# An antibody Fv against a DUF971 protein, substitution by substitution

The target is a DUF971 domain-containing protein from Alphaproteobacteria: MSSTYQSFRIEWQGIRIEIRWAPNWTNSSKYPVAHLELISDGRVKLPVTETGYRSHFTSREAVEEHGGPVAFAIAWLDHEAQSETWQCHVDQGKQLSLF

The starting antibody Fv has this sequence: VH: EVQLLESGGGLVQPGGSLRLSCAASGFLFLLYDMNWVRQAPGKGLEWVSSIEEDGGDTYYADSLKGRFTISRDNSKNTLYLQMNSLRAEDTAVYYCARQSLFPLSIWGQGTLVTVSS VL: QSVLTQPPSASGTPGQRVTISCTGTSSNVGYISSVSWYQQLPGTAPKLLIYGNNKRASGVPNRFSGSKSGTSASLAISGLRSEDFADYYCGTSLSGSGVFVFGGGTRLEIK

Co-folded model of the target and the binder:
Amino acid sequence: MSSTYQSFRIEWQGIRIEIRWAPNWTNSSKYPVAHLELISDGRVKLPVTETGYRSHFTSREAVEEHGGPVAFAIAWLDHEAQSETWQCHVDQGKQLSLF
Amino acid sequence: EVQLLESGGGLVQPGGSLRLSCAASGFLFLLYDMNWVRQAPGKGLEWVSSIEEDGGDTYYADSLKGRFTISRDNSKNTLYLQMNSLRAEDTAVYYCARQSLFPLSIWGQGTLVTVSS
Amino acid sequence: QSVLTQPPSASGTPGQRVTISCTGTSSNVGYISSVSWYQQLPGTAPKLLIYGNNKRASGVPNRFSGSKSGTSASLAISGLRSEDFADYYCGTSLSGSGVFVFGGGTRLEIK
């Protein structure tokens, strides 16, 4: 059973991303589970997903500690974007766009 | 209330083994990556190992690879560190820490491991 | 890989402001992209003060603040109080791995 999702739209490194957030994804446990989804426009690759969709079950506390679902998602993307794999992907995209 | 409680420390001879436990309560353990951090007497914090929330991926400090094994039992809300082939330089207080995305947000009080002949 | 460097000590007098630096190598910006700061009072476990470079953990007074510029991060403590005598550590999670690193720690003396 899921609770109502909030939806936020951002642009990150030129990629449009929908962030979906359910702070009370389930209410059957003593400690509610929250759910965060990142969905890139056109399902293009992100540092956290090869397919443009990323599901993350978490606690409300963890997300609120980062200032809410948008701030959490941006912090997560920024952090993982530092990887050599992502940097290589970005550089390859720049090469292709010159054509 | 959120709590982490380490146990299993003690005096052991070089070459010996110990298994540390960390009991978690007050939060949904299976949602969090968990870490071991140690601190030798009079020294700074040294990260030891981490394990992902589902027990899939584990990571170790380079100097400890092969001697220590991190594990977790999500049904018992417990984190473990198996320490083998212990050396004098492994003498330290060992802390259990919960990871919230990046920071180590909650810490236990630690358990002392002393490796001495 | 990259090492987080902190000064081994810092000092100040009550009421003053002190800053503690944490510097990573420029070869991997991810080592510094989300810095957290930890306070360890004498004889106690560390506790989280600052995360995400500049956000205070729950219950941490406003006189603690964090900042980051390039490969360097800073913890600032204003209105210095005697209870701020502690060791302070910076730390970060390495991008693309589950590895965490700490700085060497800074002992803050209140004189």

The site is largely helical. One stretch of the target presents A62, E65 and H66, and another runs from hydrophobic F72, A75 and W76 to the more polar H79, E80, Q82 and S83. Alongside lie strand residues F57 and T58 and loop residues S59, Y31, P32 and V33.

In the starting model, heavy-chain CDR-H1 lies against the strand and its neighboring loops, CDR-H3 rests on the helical surface, and light-chain CDR-L1 and CDR-L3 gather around target H79. Numbering is sequential along each chain and follows no antibody scheme. The structures and binding effects described here are all calculated, and would have to be confirmed by experiment. Each mutant is made from, and compared with, the best design so far, which I call the template.

## The loops facing target E65 and H79

Heavy-chain S100->R is predicted to impair binding. This CDR-H3 serine only grazes target A62, E65 and H66. An arginine might seem a natural partner for the glutamate, but the mutant cannot be placed reliably on the target. The long side chain may simply need more room than the position offers.

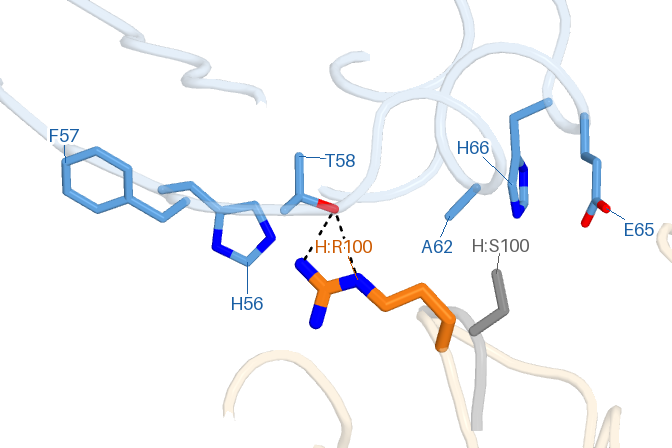
Heavy-chain S100->R near target A62, E65 and H66, with the old side chain in gray, the new one in orange and target residues in blue. Throughout, dashed lines are the polar contacts of just the one model drawn; only those that persist from model to model count as bonds in the text.

Light-chain S93->E is disfavored by the calculation. In the template this CDR-L3 residue hydrogen-bonds to target H79 through its backbone, which a glutamate could in principle do too. The mutant has no dependable binding geometry, however. One possibility is that a carboxylate is unwelcome near a helix that already carries target D78 and E80.

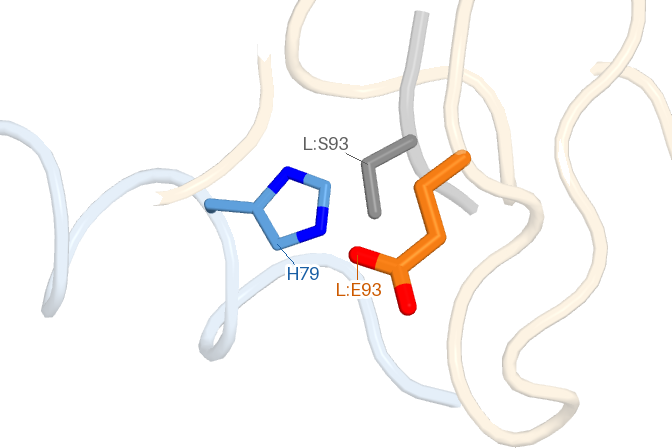
Light-chain S93->E beside target H79.

Light-chain S95->A is predicted to improve binding, and the mutant becomes the template. The serine, also in CDR-L3, lies against target H79, Q82 and S83 and hydrogen-bonds to the backbone of H79 and S83. Alanine gives up the hydrogen bonding and keeps the packing. A hydroxyl has to shed water to enter an interface, so my reading is that its bonds here do not repay that cost, and a methyl group fills the space more cheaply.

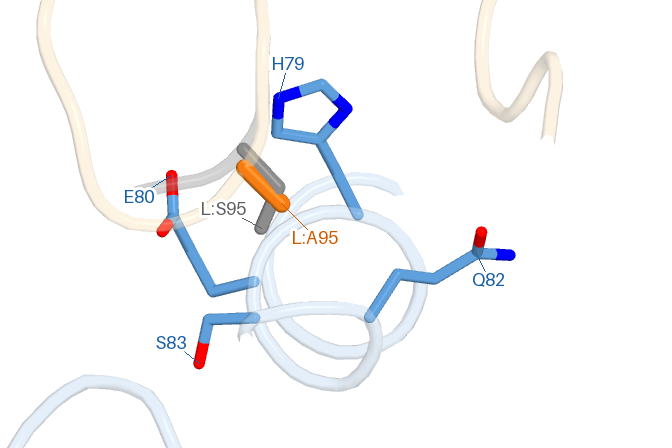
Light-chain S95->A with target H79, E80, Q82 and S83.

Light-chain S33->G leaves predicted binding about the same, so the template keeps its serine. This CDR-L1 residue hydrogen-bonds to target H79, whereas glycine only brushes H79 and Q82. The hydrogen bond appears to add little on balance.

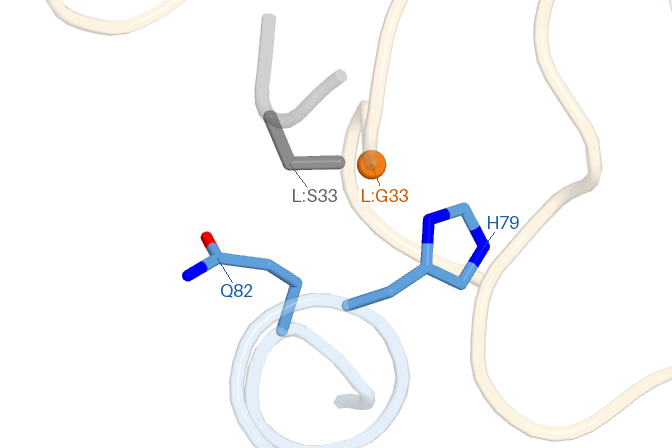
Light-chain S33->G next to target H79 and Q82.

## CDR-H3 and its light-chain neighbors

Heavy-chain R98->W is a far poorer predicted binder. The arginine sits at the base of CDR-H3 and makes only glancing contact with target E65, yet with tryptophan there the calculation finds no convincing complex. An arginine at this position often helps organize an antibody's H3 loop, so the damage may be indirect.

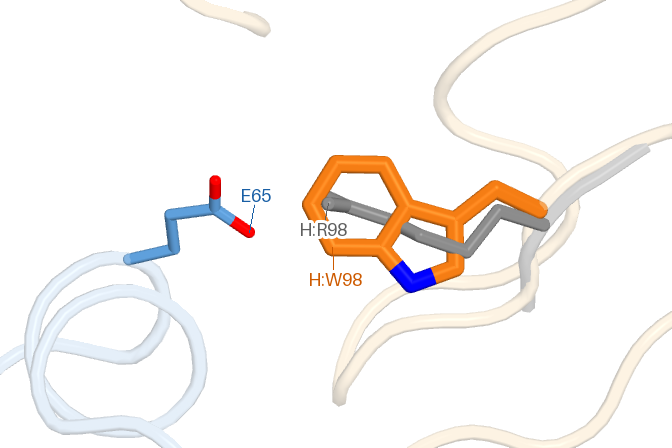
Heavy-chain R98->W, superposed on the template's pose, with target E65.

Heavy-chain S100->M + F102->M is predicted to diminish binding. In the current template, heavy-chain S100 hydrogen-bonds to target E65, and heavy-chain F102 rests on target A75 and H79. The methionine at 100 exchanges that hydrogen bond for packing against target A62, while the one at 102 finds no lasting partner. Light-chain Y51 also stops packing against target E65. A flexible methionine is plausibly a poor replacement for a flat ring, but either substitution could be responsible.

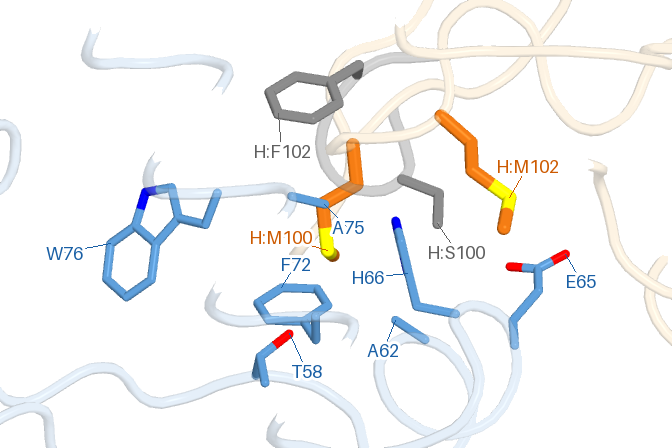
Heavy-chain S100->M + F102->M among target A62, E65, H66, F72, A75 and W76.

Heavy-chain R98->M + F102->N is strongly disfavored by the calculation. The pair removes both the positive charge near target E65 and the ring that covers target A75 and H79. The resulting complex is too uncertain to read new contacts from, and the loss cannot be divided between the substitutions.

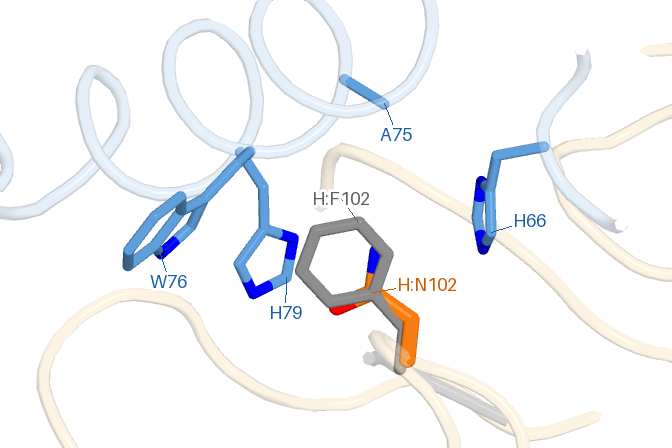
Heavy-chain F102->N, overlaid on the template's pose, with target H66, A75, W76 and H79.

Light-chain L94->A makes no appreciable difference to predicted binding and is not carried forward. Leucine and alanine both just skim target H79. Although its neighbors in CDR-L3 engage the helix, this side chain seems to take little part.

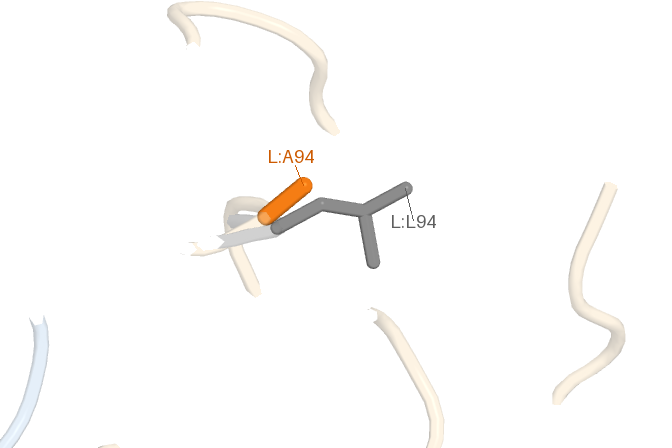
Light-chain L94->A, with no target residue near enough to be drawn.

Heavy-chain R98->L is predicted to impair binding severely. Leucine retains some of the arginine's aliphatic bulk but none of its charge or hydrogen-bonding capacity. Where the template has a faint contact with target E65, the mutant has no well-defined placement at all, which suggests that hydrophobic bulk is not enough.

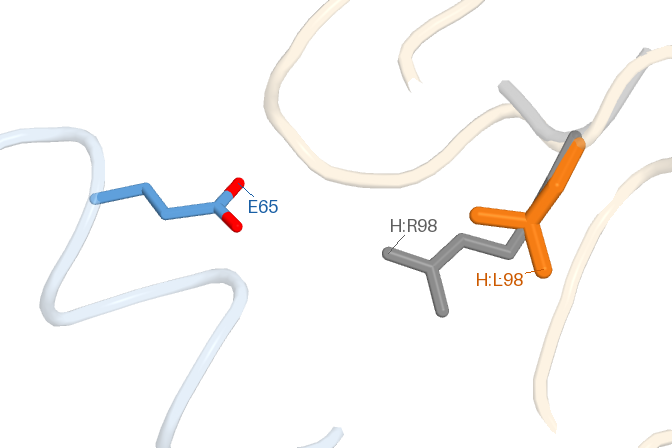
Heavy-chain R98->L, placed in the template's pose, near target E65.

With heavy-chain R98->S, the Fv is again a much poorer predicted binder, and its position on the target is unresolved. Aromatic, aliphatic and small polar replacements all fare badly, so size alone is an unlikely explanation. The slight contact with target E65 does not account for it either. I infer that the arginine supports the loop's shape, offers favorable charge near an acidic surface, or both.

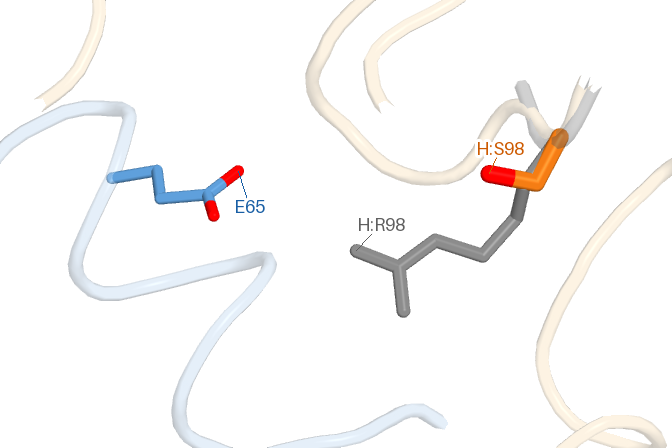
Heavy-chain R98->S and target E65, with the mutant superposed on the template's pose.

Heavy-chain P103->H is predicted to boost binding and joins light-chain A95 in the template. The proline makes no persistent contact with the target, while the histidine hydrogen-bonds to target E65. An imidazole is a good donor to a carboxylate, and this one is gained without sacrificing an existing contact. Removing proline also frees the CDR-H3 backbone, which may contribute.

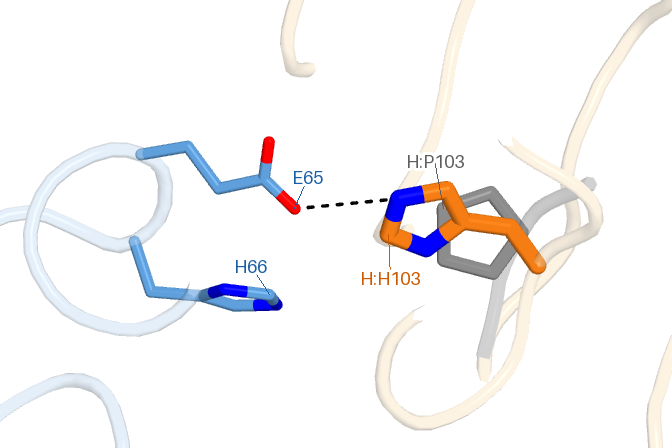
Heavy-chain P103->H facing target E65 and H66.

Heavy-chain S100->Y + light-chain Y51->A is predicted to diminish binding sharply. The new tyrosine lies against target A62 and F72 and hydrogen-bonds to the backbone of target V63, but the serine's bond to target E65 is gone. Light-chain Y51, a framework residue, packs against target E65 and H66 and bonds to the E65 backbone, and alanine keeps none of this. Both substitutions take contacts away from E65, which may outweigh what the new ring adds, though neither is tested alone.

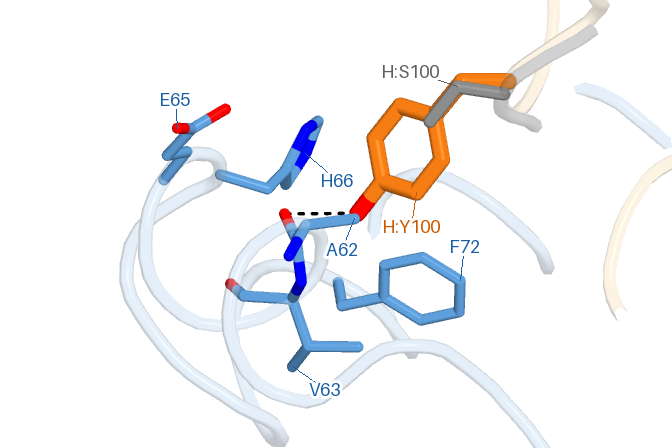
Heavy-chain S100->Y with target A62, V63, E65, H66 and F72.

## CDR-L3 and target E80

Light-chain S93->K is favored by the calculation and is carried forward. The backbone hydrogen bond to target H79 survives, and the lysine adds a salt bridge to target E80. Set beside the earlier glutamate, this makes a useful comparison: two long side chains of opposite charge move the prediction in opposite directions. Charge complementarity with E80 is the simplest explanation for both.

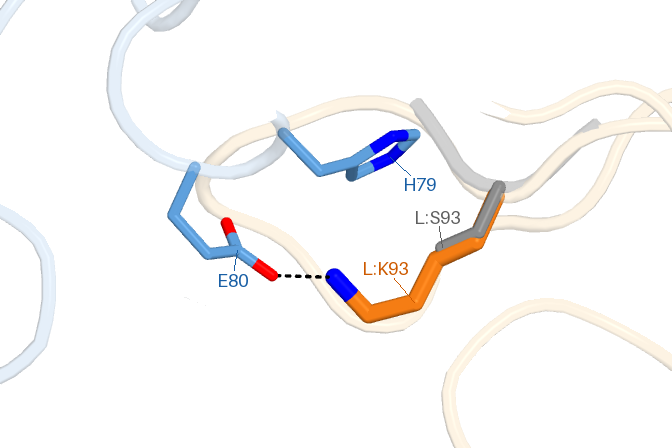
Light-chain S93->K alongside target H79 and E80.

Light-chain G96->P gives a far poorer predicted binder. The glycine backbone hydrogen-bonds to target E80, whereas proline, which has no amide hydrogen to donate, only packs against target S83. The changes spread, as heavy-chain F102 loses its packing on target E80 and light-chain S34 comes off target H79. Further away, heavy-chain L31 trades target F57 for V33, and heavy-chain Y32 settles against target S59. This pattern suggests that constraining the loop shifts the seating of the whole Fv.

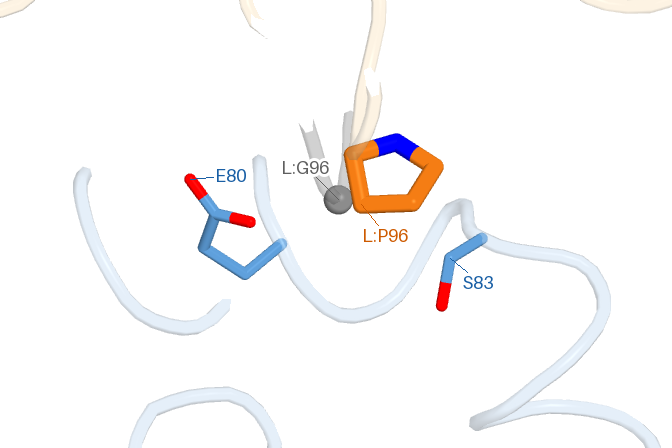
Light-chain G96->P with target E80 and S83.

Light-chain G96->H is predicted to impair binding, though less than proline does. Histidine preserves the backbone bond to target E80, packs against target S83 and reaches the backbone of target P47 with a hydrogen bond. Next door, however, light-chain A95 loses its packing on target H79. Both replacements fit the idea that glycine lets CDR-L3 sit closely on the helix, and that added contacts do not make up for disturbing it.

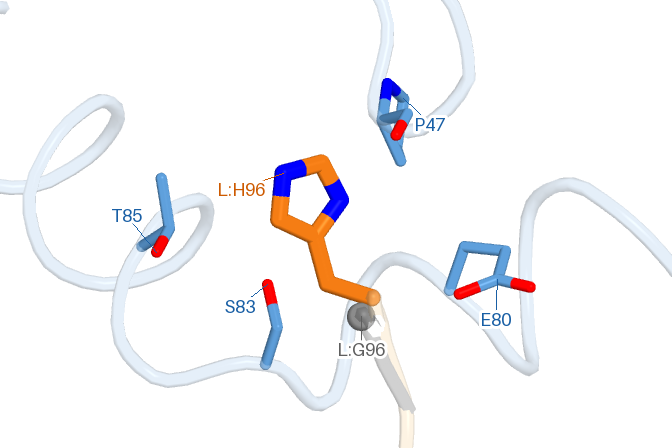
Light-chain G96->H among target P47, E80, S83 and T85.

## The strand edge and the helical face

Heavy-chain L28->I + E53->Q is a better predicted binder and becomes the template. In CDR-H1, isoleucine keeps the leucine's contact with target Y31 and extends it to P32. In CDR-H2, the glutamate has no stable partner on the target, while glutamine hydrogen-bonds to the backbone of target F57. An amide can donate a hydrogen bond where a carboxylate cannot, and it is easier to bury.

Elsewhere, heavy-chain L31 picks up target V33. The bond from heavy-chain H103 to target E65 also reappears, so it evidently comes and goes between models. Both substitutions make chemical sense, and the gain has to be credited to the pair.

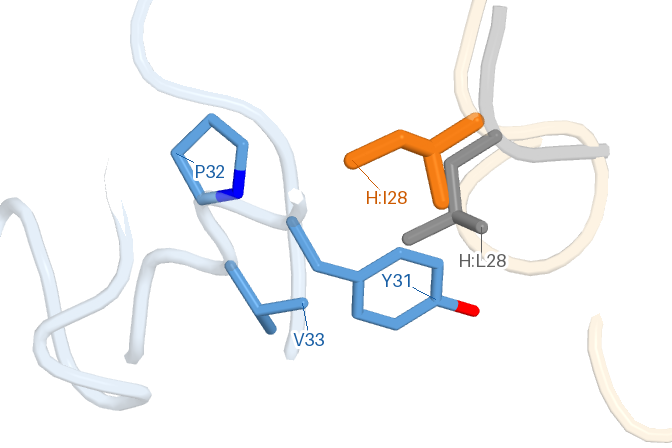
Heavy-chain L28->I against target Y31, P32 and V33.

Heavy-chain L101->G + light-chain K55->H is heavily disfavored by the calculation. The CDR-H3 leucine nestles against target H66, F72 and W76, and the CDR-L2 lysine lies at the fringe of target E65 and H66. Neither replacement holds a contact. The bond from heavy-chain S100 to target E65 disappears too, as does the packing of heavy-chain F102 on target E80 and of light-chain S33 on target H79. I suspect that uncovering the aromatic patch and loosening CDR-H3 matter most, but this mutant cannot separate the substitutions.

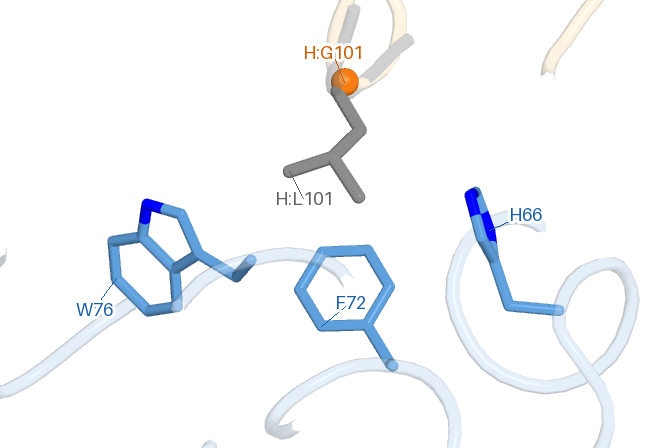
Heavy-chain L101->G with target H66, F72 and W76.

Light-chain S33->G, made on this newer template, is essentially neutral in the calculation and is not kept. Here the serine packs against target H79, and glycine leaves only a light touch on H79 and Q82. Heavy-chain Y32 meanwhile gains packing on target S59. The same result in two backgrounds argues that this serine's side chain is dispensable.

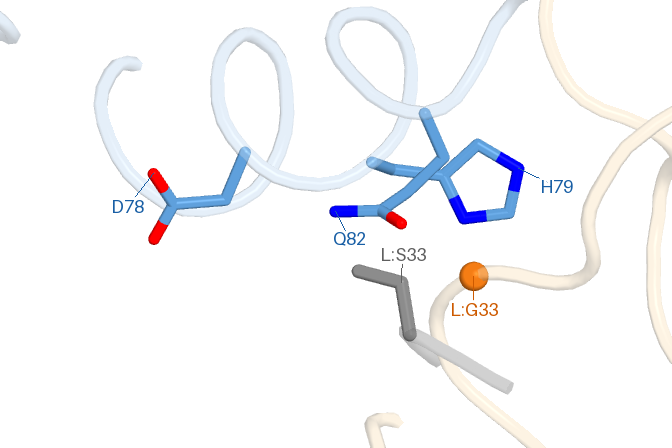
Light-chain S33->G near target D78, H79 and Q82.

## The interface as a whole

The best design carries heavy-chain L28->I + E53->Q + P103->H and light-chain S93->K + S95->A. It is a far better predicted binder than the starting Fv, and its interface is modelled with confidence.

Its sequence is: VH: EVQLLESGGGLVQPGGSLRLSCAASGFIFLLYDMNWVRQAPGKGLEWVSSIEQDGGDTYYADSLKGRFTISRDNSKNTLYLQMNSLRAEDTAVYYCARQSLFHLSIWGQGTLVTVSS VL: QSVLTQPPSASGTPGQRVTISCTGTSSNVGYISSVSWYQQLPGTAPKLLIYGNNKRASGVPNRFSGSKSGTSASLAISGLRSEDFADYYCGTKLAGSGVFVFGGGTRLEIK

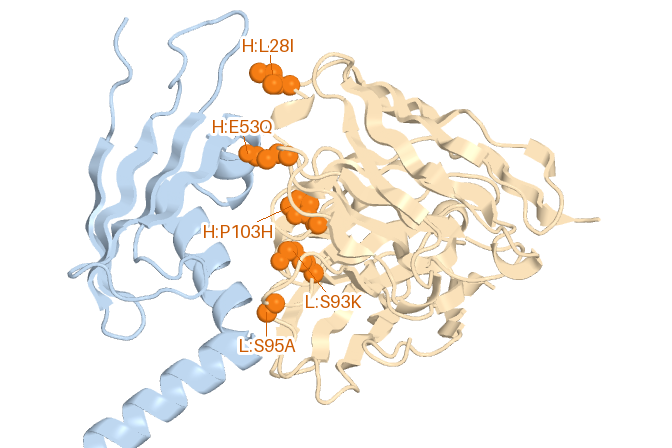
The final complex, with the target in pale blue, the Fv in pale orange and side chains that differ from the start as orange spheres.

The predictions favor a hydrophobic center bordered by partners for the target's glutamates. In the final model, heavy-chain L101 covers target H66, F72 and W76, and heavy-chain F102 lies on target W76, H79 and E80. An aliphatic side chain and an aromatic one look worth keeping there, although each is changed only in a double mutant. Around target E65, the favored arrangement has a small hydroxyl at heavy-chain 100, a histidine at heavy-chain 103 and the tyrosine at light-chain 51, with arginine retained at heavy-chain 98 despite its scant contact.

Along target H79 to S83, the calculation prefers a positive side chain at light-chain 93, a small nonpolar one at 95 and glycine at 96. Light-chain 33 and 94 tolerate trimming. At the strand edge, the favored design has aliphatic residues at heavy-chain 28 and 31, together with a neutral amide at heavy-chain 53 facing the backbone of target F57.

The predictions argue against replacing heavy-chain R98, putting a large side chain at heavy-chain 100, or stripping the hydrophobic tip of CDR-H3. In the light chain, they disfavor a negative charge at 93 and giving up the glycine at 96, even for a residue that makes new contacts of its own.